# Designing a nanobody against Cmr5

A glutamate on one helix of Cmr5 sits at the heart of this binding site, with aromatic side chains from two nanobody loops gathered around it. The target is the CRISPR type III-B/RAMP module-associated protein Cmr5 from Eubacteriales, possibly a single domain of it, and the binder is a nanobody of 118 residues. All structures and binding effects here come from computation rather than experiment.

Target sequence: MLTSNDEKIRFIHEYFSKHIKNKEKFKYVEDIPFMIRNNGLFNTLMYLRDKGKEESIFVMFSNYYEIISQSDNLLIDIFNMHKELNRDYLIYTHEFYEFACQLKIYFRTI

Starting nanobody: QVQLQESGGGLVQAGGSLRLSCAASGYTLSFYRVGWYRQAPGKEREFVAAIRPAGRTYYADSVKGRFTISRDNAKNTVYLQMNSLKPEDTAVYYCAAGFTSDLDTAYWGQGTQVTVSS

Modelled complex:
């Protein structure tokens, strides 16, 4: 919604080619769209944060969020949107669902 | 591949100005945190300025008010405008790009020399 799929794919490719060294660590990527749909965006982000600091999908989501929102506070912003019943929570939930779908496709092709 | 190219260095008199450029090829620089670092002979590399993808900027105390970091996404370039230059600003200036603040995972340019004469 906020960006095209081509824009998402370009960012994902750059992040993996420049930042991810071990693909096998990230098989859980295939589950992220399901997790967003069934557990919601905030809980999914909490899960992703626990997976690691430097070579992590959470850092990818955080950097992507910064580009599309102009904020570097992914977790805090999403928590506040969710807690306050802000319609933006639904917009970002859809945005990150679509991002996660493109990530899953990319991951299977590499 | 990430390739960073610094340019705009040179010799300038104290009080003068220079604008450094950090251009990238083969990737989208606005996706990255981009920073400028400098190293004088016999000294450790030190932080100068940085800009985040969202546009938030950071400066070392020694350059605050004199240097301005900016980004032109259309040109895939980050700039460091250096005003009121002092002899102690003499150094090789490097740009670095990364997804985090961890310099061990950052990509570095080869540097551009800035020399400020008294």
């Amino acid at each position: 919604m906020l960006t095209s799929n081509d824009e998402k794919i370009r960012f994902i490719h750059e992040y993996f080619s420049k930042h991810i060294k071990n693909k096998e660590k990230f098989k859980y990527v295939e589950d992220i769209p399901f997790m967003i749909r069934n557990n919601g965006l905030f809980n999914t982000l909490m899960y992703l944060r626990d997976k690691g600091k430097e070579e992590s999908i959470f850092v990818m989501f955080s950097n992507y969020y910064e580009i599309i929102s102009q904020s570097d506070n992914l977790l805090i912003d999403i928590f506040n949107m969710h807690k306050e019943l802000n319609r933006d929570y639904l917009i970002y939930t859809h945005e990150f669902y679509e991002f996660a779908c493109q990530l899953k496709i990319y991951f299977r092709t590499i | 591949q990430v390739q960073l190219q610094e340019s705009g260095g040179g010799l300038v008199q104290a009080g003068g100005s220079l604008r450094l450029s950090c251009a990238a090829s083969g990737y989208t620089l606005s996706f990255y945190r981009v920073g400028w670092y400098r190293q004088a002979p016999g000294k450790e590399r030190e932080f100068v300025a940085a800009i985040r993808p969202a546009g938030r900027t950071y400066y070392a105390d020694s350059v605050k008010g004199r240097f301005t970091i900016s980004r032109d996404n259309a040109k895939n370039t980050v700039y460091l405008q250096m005003n009121s230059l002092k002899p102690e600003d003499t150094a090789v200036y490097y740009c670095a790009a990364g997804f985090t603040s961890d310099l061990d995972t950052a990509y570095w340019g080869q540097g551009t020399q800035v020399t400020v004469s008294s």

Residues are numbered sequentially along each chain, not by an antibody scheme. That glutamate is the target's E14. It takes hydrogen bonds from the binder's T28 and Y32 in CDR1, and touches the rings of Y27 and F31, also in CDR1, and F99 in CDR3. Further along the site, R52 and R56 of CDR2 meet an acidic patch formed by the target's E66 and D72. Each variant is compared with the parent, the best design up to that point.

## R52K, R56Y and Y58F

With R52K, R56Y and Y58F together in CDR2, predicted binding is much weaker. In the parent, R52 forms salt bridges with the target's E66 and D72, R56 forms one with D72, and Y58 just grazes D72. The variant cannot be placed on the target with confidence.

Lysine keeps the charge but lacks arginine's broad, forked end for spanning carboxylates, and tyrosine drops the charge altogether. Poorer pairing with the acidic patch is a likely cause, though no single change can be blamed.

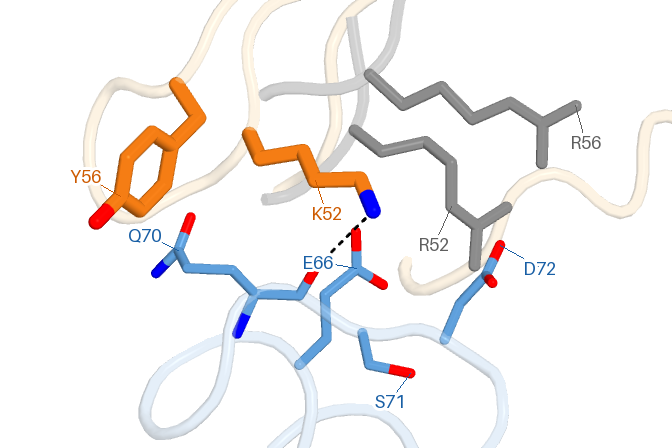
R52K and R56Y near the target's E66, Q70, S71 and D72, with old side chains in gray, new ones in orange and target residues in blue. Here and below, any dashes link polar atoms that lie close in one sampled model; the text counts only contacts that most of the models share.

## Y32R

The Y32R variant is a far poorer predicted binder. The parent's tyrosine hydrogen-bonds to the target's E14, whereas the variant has no reliable bound structure. Arginine might seem a natural partner for a glutamate, but a rigid ring probably positions its hydroxyl in a way that a flexible chain cannot copy. The target's nearby K18 could also oppose a positive charge.

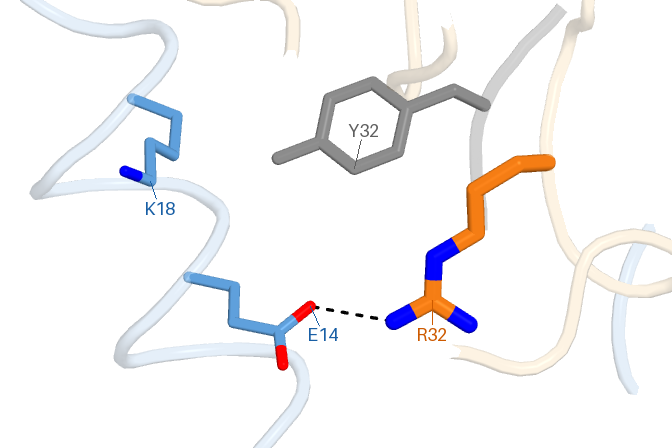
Y32R with the target's E14 and K18.

## F31M

Changing F31 to methionine makes the modelled interaction much weaker. The phenylalanine lies against the target's R10, F11, E14 and I67, bridging two helical stretches. With methionine, the docking becomes uncertain. The side chain is still hydrophobic, so the loss suggests that this surface needs the breadth and stiffness of a ring.

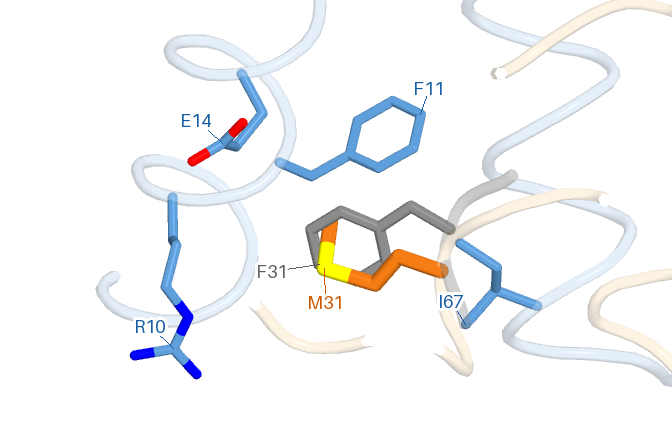
F31M among the target's R10, F11, E14 and I67.

## A54R

A54R, in CDR2, is predicted to bind more weakly. The alanine nestles against the target's E66 and Q70 and hydrogen-bonds to E66 through its backbone. No dependable placement emerges for the arginine variant. Although the surroundings are acidic, a loop whose backbone comes this close may have little room for a long side chain.

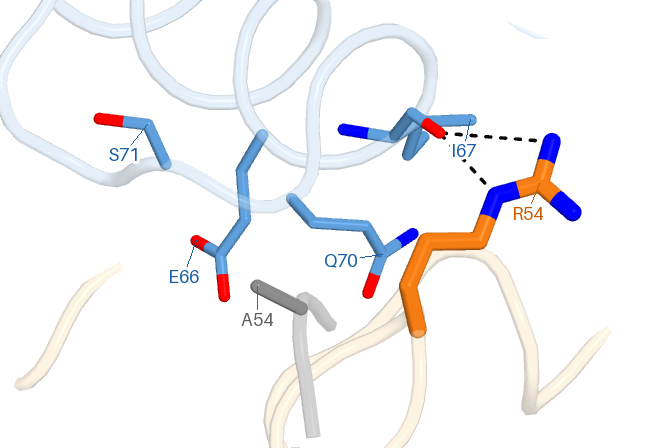
A54R beside the target's E66, I67, Q70 and S71.

## P53R

One residue earlier, P53R scores far below the parent. Proline rests against the target's E66, and the arginine variant has no trustworthy binding arrangement. Proline also restricts the backbone, so replacing it may disturb the turn that presents the binder's R52 and A54 to the same glutamate.

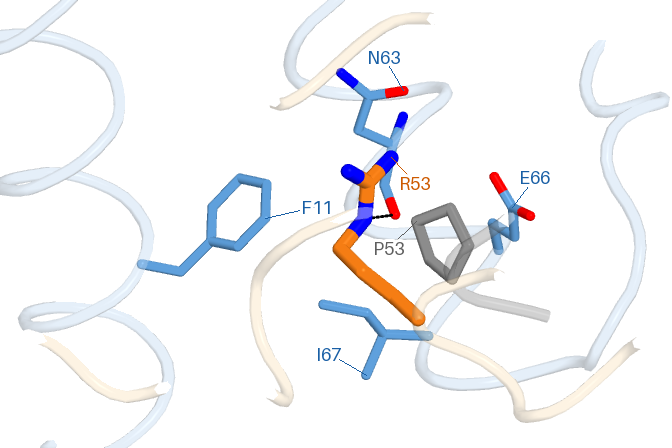
P53R near the target's F11, N63, E66 and I67.

## F31L

With leucine at position 31, predicted binding is far weaker. The ring's contacts with the target's R10, F11, E14 and I67 have no clear replacement, since the complex is not confidently modelled. Leucine is shorter and lacks a flat face, and it probably covers too little of this patch.

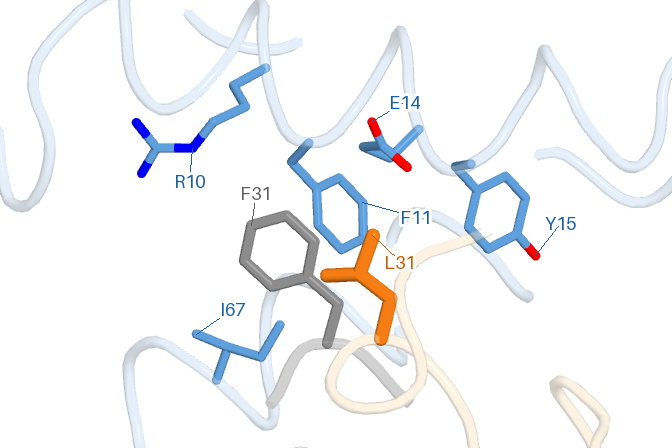
F31L with the target's R10, F11, E14, Y15 and I67.

## F99N

F99N, in CDR3, gives a much poorer predicted binder. The parent's ring sits among the target's F11, E14, Y15, H19 and N63, while its backbone hydrogen-bonds to N63. The variant's position on the target is unresolved. Asparagine could in principle keep the backbone bond, but a small polar amide is unlikely to fill such an aromatic pocket.

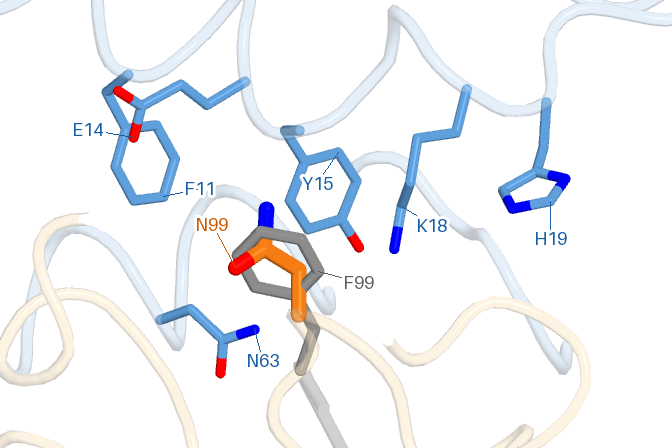
F99N among the target's F11, E14, Y15, K18, H19 and N63.

## F31V

The F31V variant is predicted to bind far more weakly. Once again, a ring that spans the target's R10, F11, E14 and I67 gives way to an uncertain complex. Valine is the shortest replacement so far, and its result agrees with methionine and leucine in suggesting that hydrophobicity alone is not enough here.

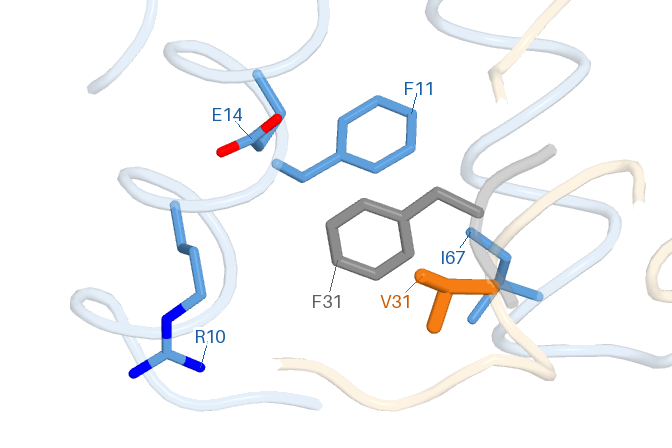
F31V facing the target's R10, F11, E14 and I67.

## A54S, D102S and D104E

Combining A54S in CDR2 with D102S and D104E in CDR3 makes the modelled interaction much stronger. S54 keeps alanine's backbone bond to the target's E66 and its contacts with E66 and Q70, and it adds a touch on S71 and a hydrogen bond to D72. The binder's D102 lies close to the target's E54, like charge against like, whereas S102 is neutral and only brushes it. Neither residue at 104 holds a steady contact. Elsewhere, the binder's Y32 settles against E14, while R52 loses some packing with E66.

A small hydroxyl that fits the CDR2 turn and relief of repulsion in CDR3 are both plausible contributors, but the variant does not separate them. All three changes pass into the new parent.

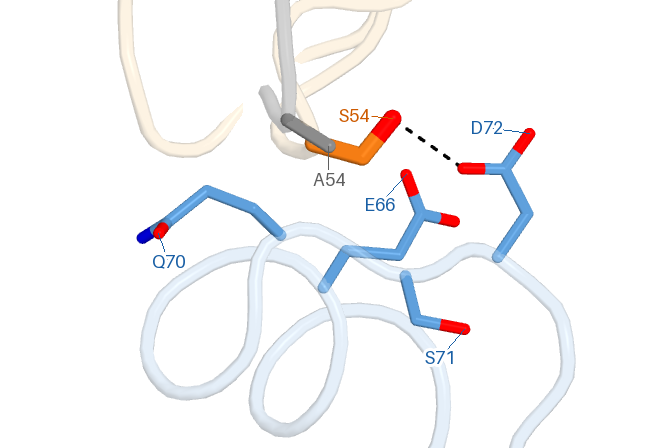
A54S with the target's E66, Q70, S71 and D72.

## Y27A

Trimming Y27 to alanine in CDR1 yields a better predicted binder. In the current parent the tyrosine leans on the target's K18, while alanine makes only glancing contact with E14. Over in CDR3, the binder's T105 gains contact with the target's H19. Losing the ring may let the loops seat differently, though the contacts do not really explain the gain. Y27A is carried forward.

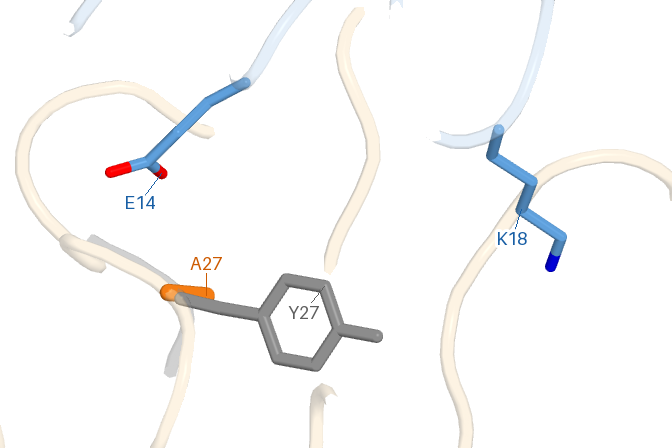
Y27A near the target's E14 and K18.

## F31L on the updated parent

Made in this new background, F31L scores far below the parent. F31 still covers the target's R10, F11, E14 and I67, and the leucine variant again lacks a credible docked structure. The gains elsewhere apparently do not make up for this ring.

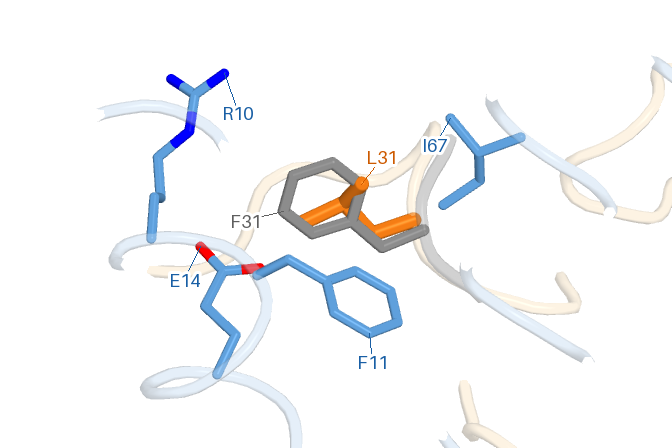
F31L beside the target's R10, F11, E14 and I67.

## S30R

With S30R in CDR1, the nanobody is predicted to bind more tightly. Serine scarcely reaches the target's I67, but arginine extends to E7 and forms a salt bridge. The likely advantage is that it adds a charge pair at the edge of the site without giving up a substantial contact. S30R joins the parent.

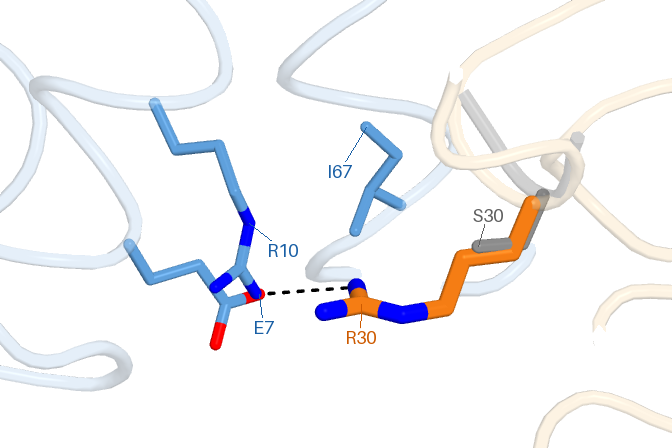
S30R with the target's E7, R10 and I67.

## P53K

For P53K, the modelled interaction gets much weaker. Where proline simply touches the target's E66, lysine forms a salt bridge with it, hydrogen-bonds to N63 and lies along N63, E66 and I67. However, the binder's F99 loses its backbone bond to N63, S54 loses contact with S71, and T105 loses H19, which F99 now touches.

The lysine's attractive local contacts thus come at a cost across two loops. Together with P53R, this suggests that a compact, rigid residue is worth more here than a long cationic one. Proline stays.

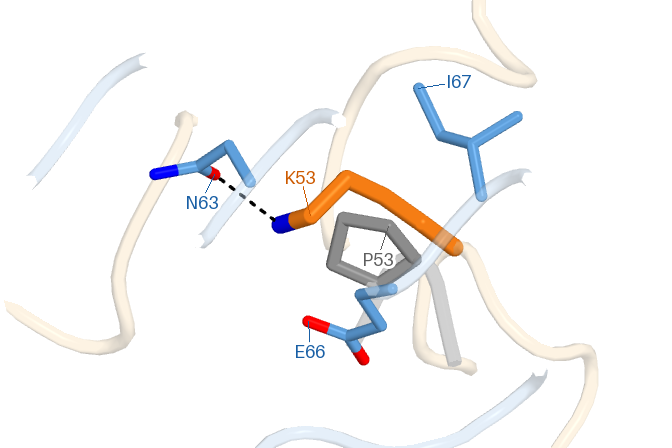
P53K among the target's N63, E66 and I67.

## T28N, Y32V and S54T

The variant carrying T28N, Y32V and S54T is a far poorer predicted binder. In the parent, T28 hydrogen-bonds to the target's E14 through both backbone and side chain, Y32 bonds to and rests against E14, and S54 fits against E66, Q70 and S71. The variant has no well-defined binding mode.

Valine cannot supply tyrosine's hydrogen bond, asparagine alters the geometry at 28, and threonine adds a methyl to a close-fitting turn. Any of these could contribute.

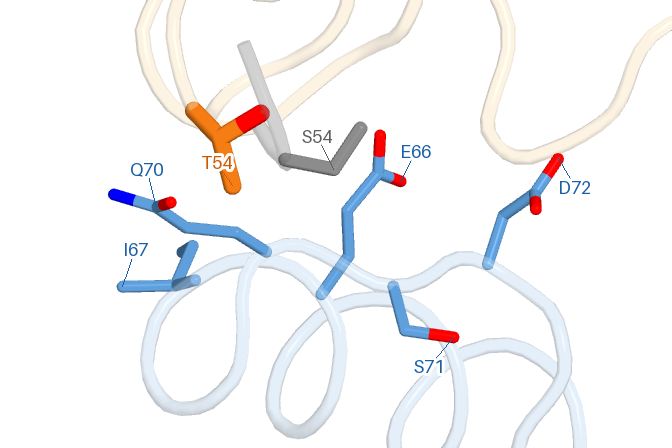
S54T near the target's E66, I67, Q70, S71 and D72.

## F99D

Predicted binding is much weaker with F99D. The parent's ring contacts the target's F11, E14 and Y15, with its backbone bonded to N63, and the aspartate variant cannot be docked with any certainty. Like asparagine, aspartate probably leaves the pocket unfilled, and it would also bring a negative charge near E14.

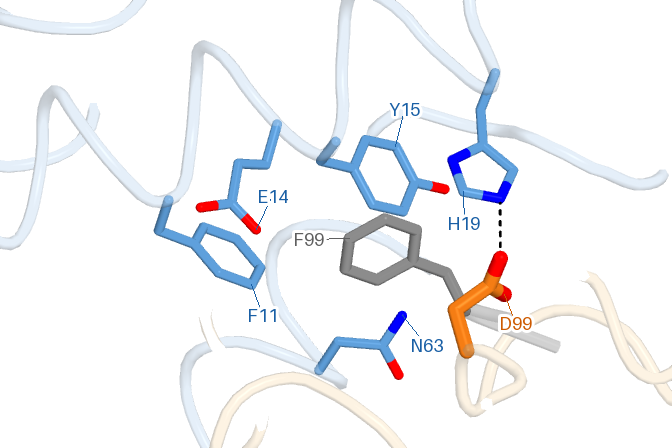
F99D with the target's F11, E14, Y15, H19 and N63.

## Y58R, F99Y and S102A

Together, Y58R, F99Y and S102A score below the parent. The binder's Y58 by now hydrogen-bonds to the target's D72, whereas R58 finds no steady partner. Y99 keeps the backbone bond to N63, hydrogen-bonds to the backbone of Y15 and lies against Y15 and H19, but it gives up F11 and E14. A102 loses serine's slight contact with E54.

Elsewhere, the binder's R56 gains packing with D72, but Y32 no longer rests on E14, T105 leaves H19, and A106 loses a backbone bond to K18. The added hydroxyl may shift the ring at 99 and CDR3 with it, although the other two changes could equally be responsible.

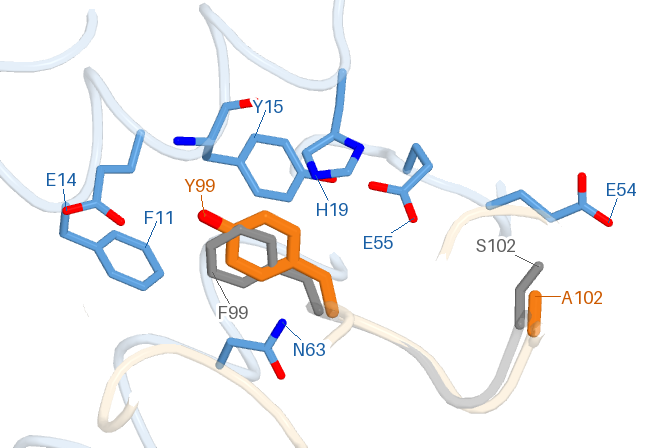
F99Y and S102A with the target's F11, E14, Y15, H19, E54, E55 and N63.

## A27M

A27M leaves predicted binding essentially unchanged. Methionine, like alanine, only skims the target's E14. Since a longer chain is tolerated, the earlier gain from removing tyrosine probably reflects something about its rigid ring rather than a need for the smallest residue. The parent keeps alanine.

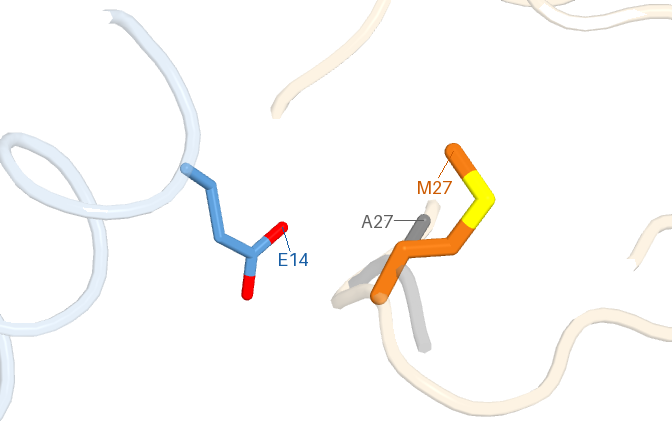
A27M beside the target's E14.

## The resulting design

The best design overall is the parent established by S30R, which carries Y27A, S30R, A54S, D102S and D104E. It is predicted to bind much more tightly than the starting nanobody, and its interface is modelled with confidence.

Final nanobody: QVQLQESGGGLVQAGGSLRLSCAASGATLRFYRVGWYRQAPGKEREFVAAIRPSGRTYYADSVKGRFTISRDNAKNTVYLQMNSLKPEDTAVYYCAAGFTSSLETAYWGQGTQVTVSS

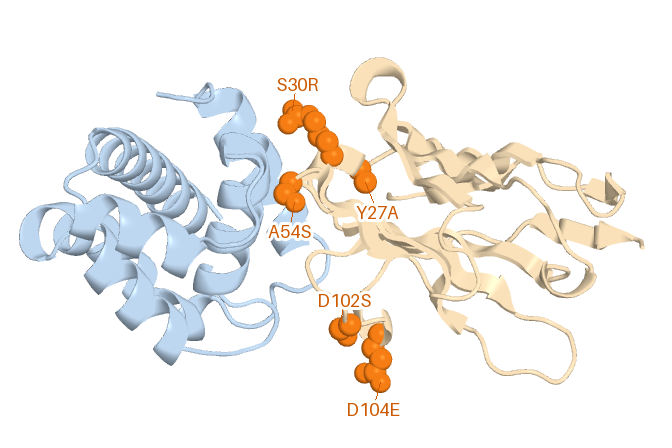
The whole final complex, with the target in pale blue, the binder in pale orange and side chains that differ from the start as orange spheres.

## What Cmr5 wants from a binder

The predictions favor an aromatic core, with the binder's F31 over the target's R10, F11, E14 and I67, and F99 against F11, E14 and Y15. T28 and Y32 complete it with hydrogen bonds to E14. Aliphatic residues at 31, small polar or acidic ones at 99, and arginine at 32 all fare badly.

Around that core, the predictions favor positive charge where it can reach a carboxylate without disturbing a loop: R30 for the target's E7, R52 for E66 and D72, and R56 for D72, supported by the hydroxyl of Y58. The CDR2 turn does best with proline at 53 and a small residue such as serine at 54, and long basic side chains there are best avoided despite the acidic surroundings. Position 27 prefers alanine or methionine to tyrosine. A neutral residue at 102, near the target's E54, also looks sensible, although that change was never tested alone.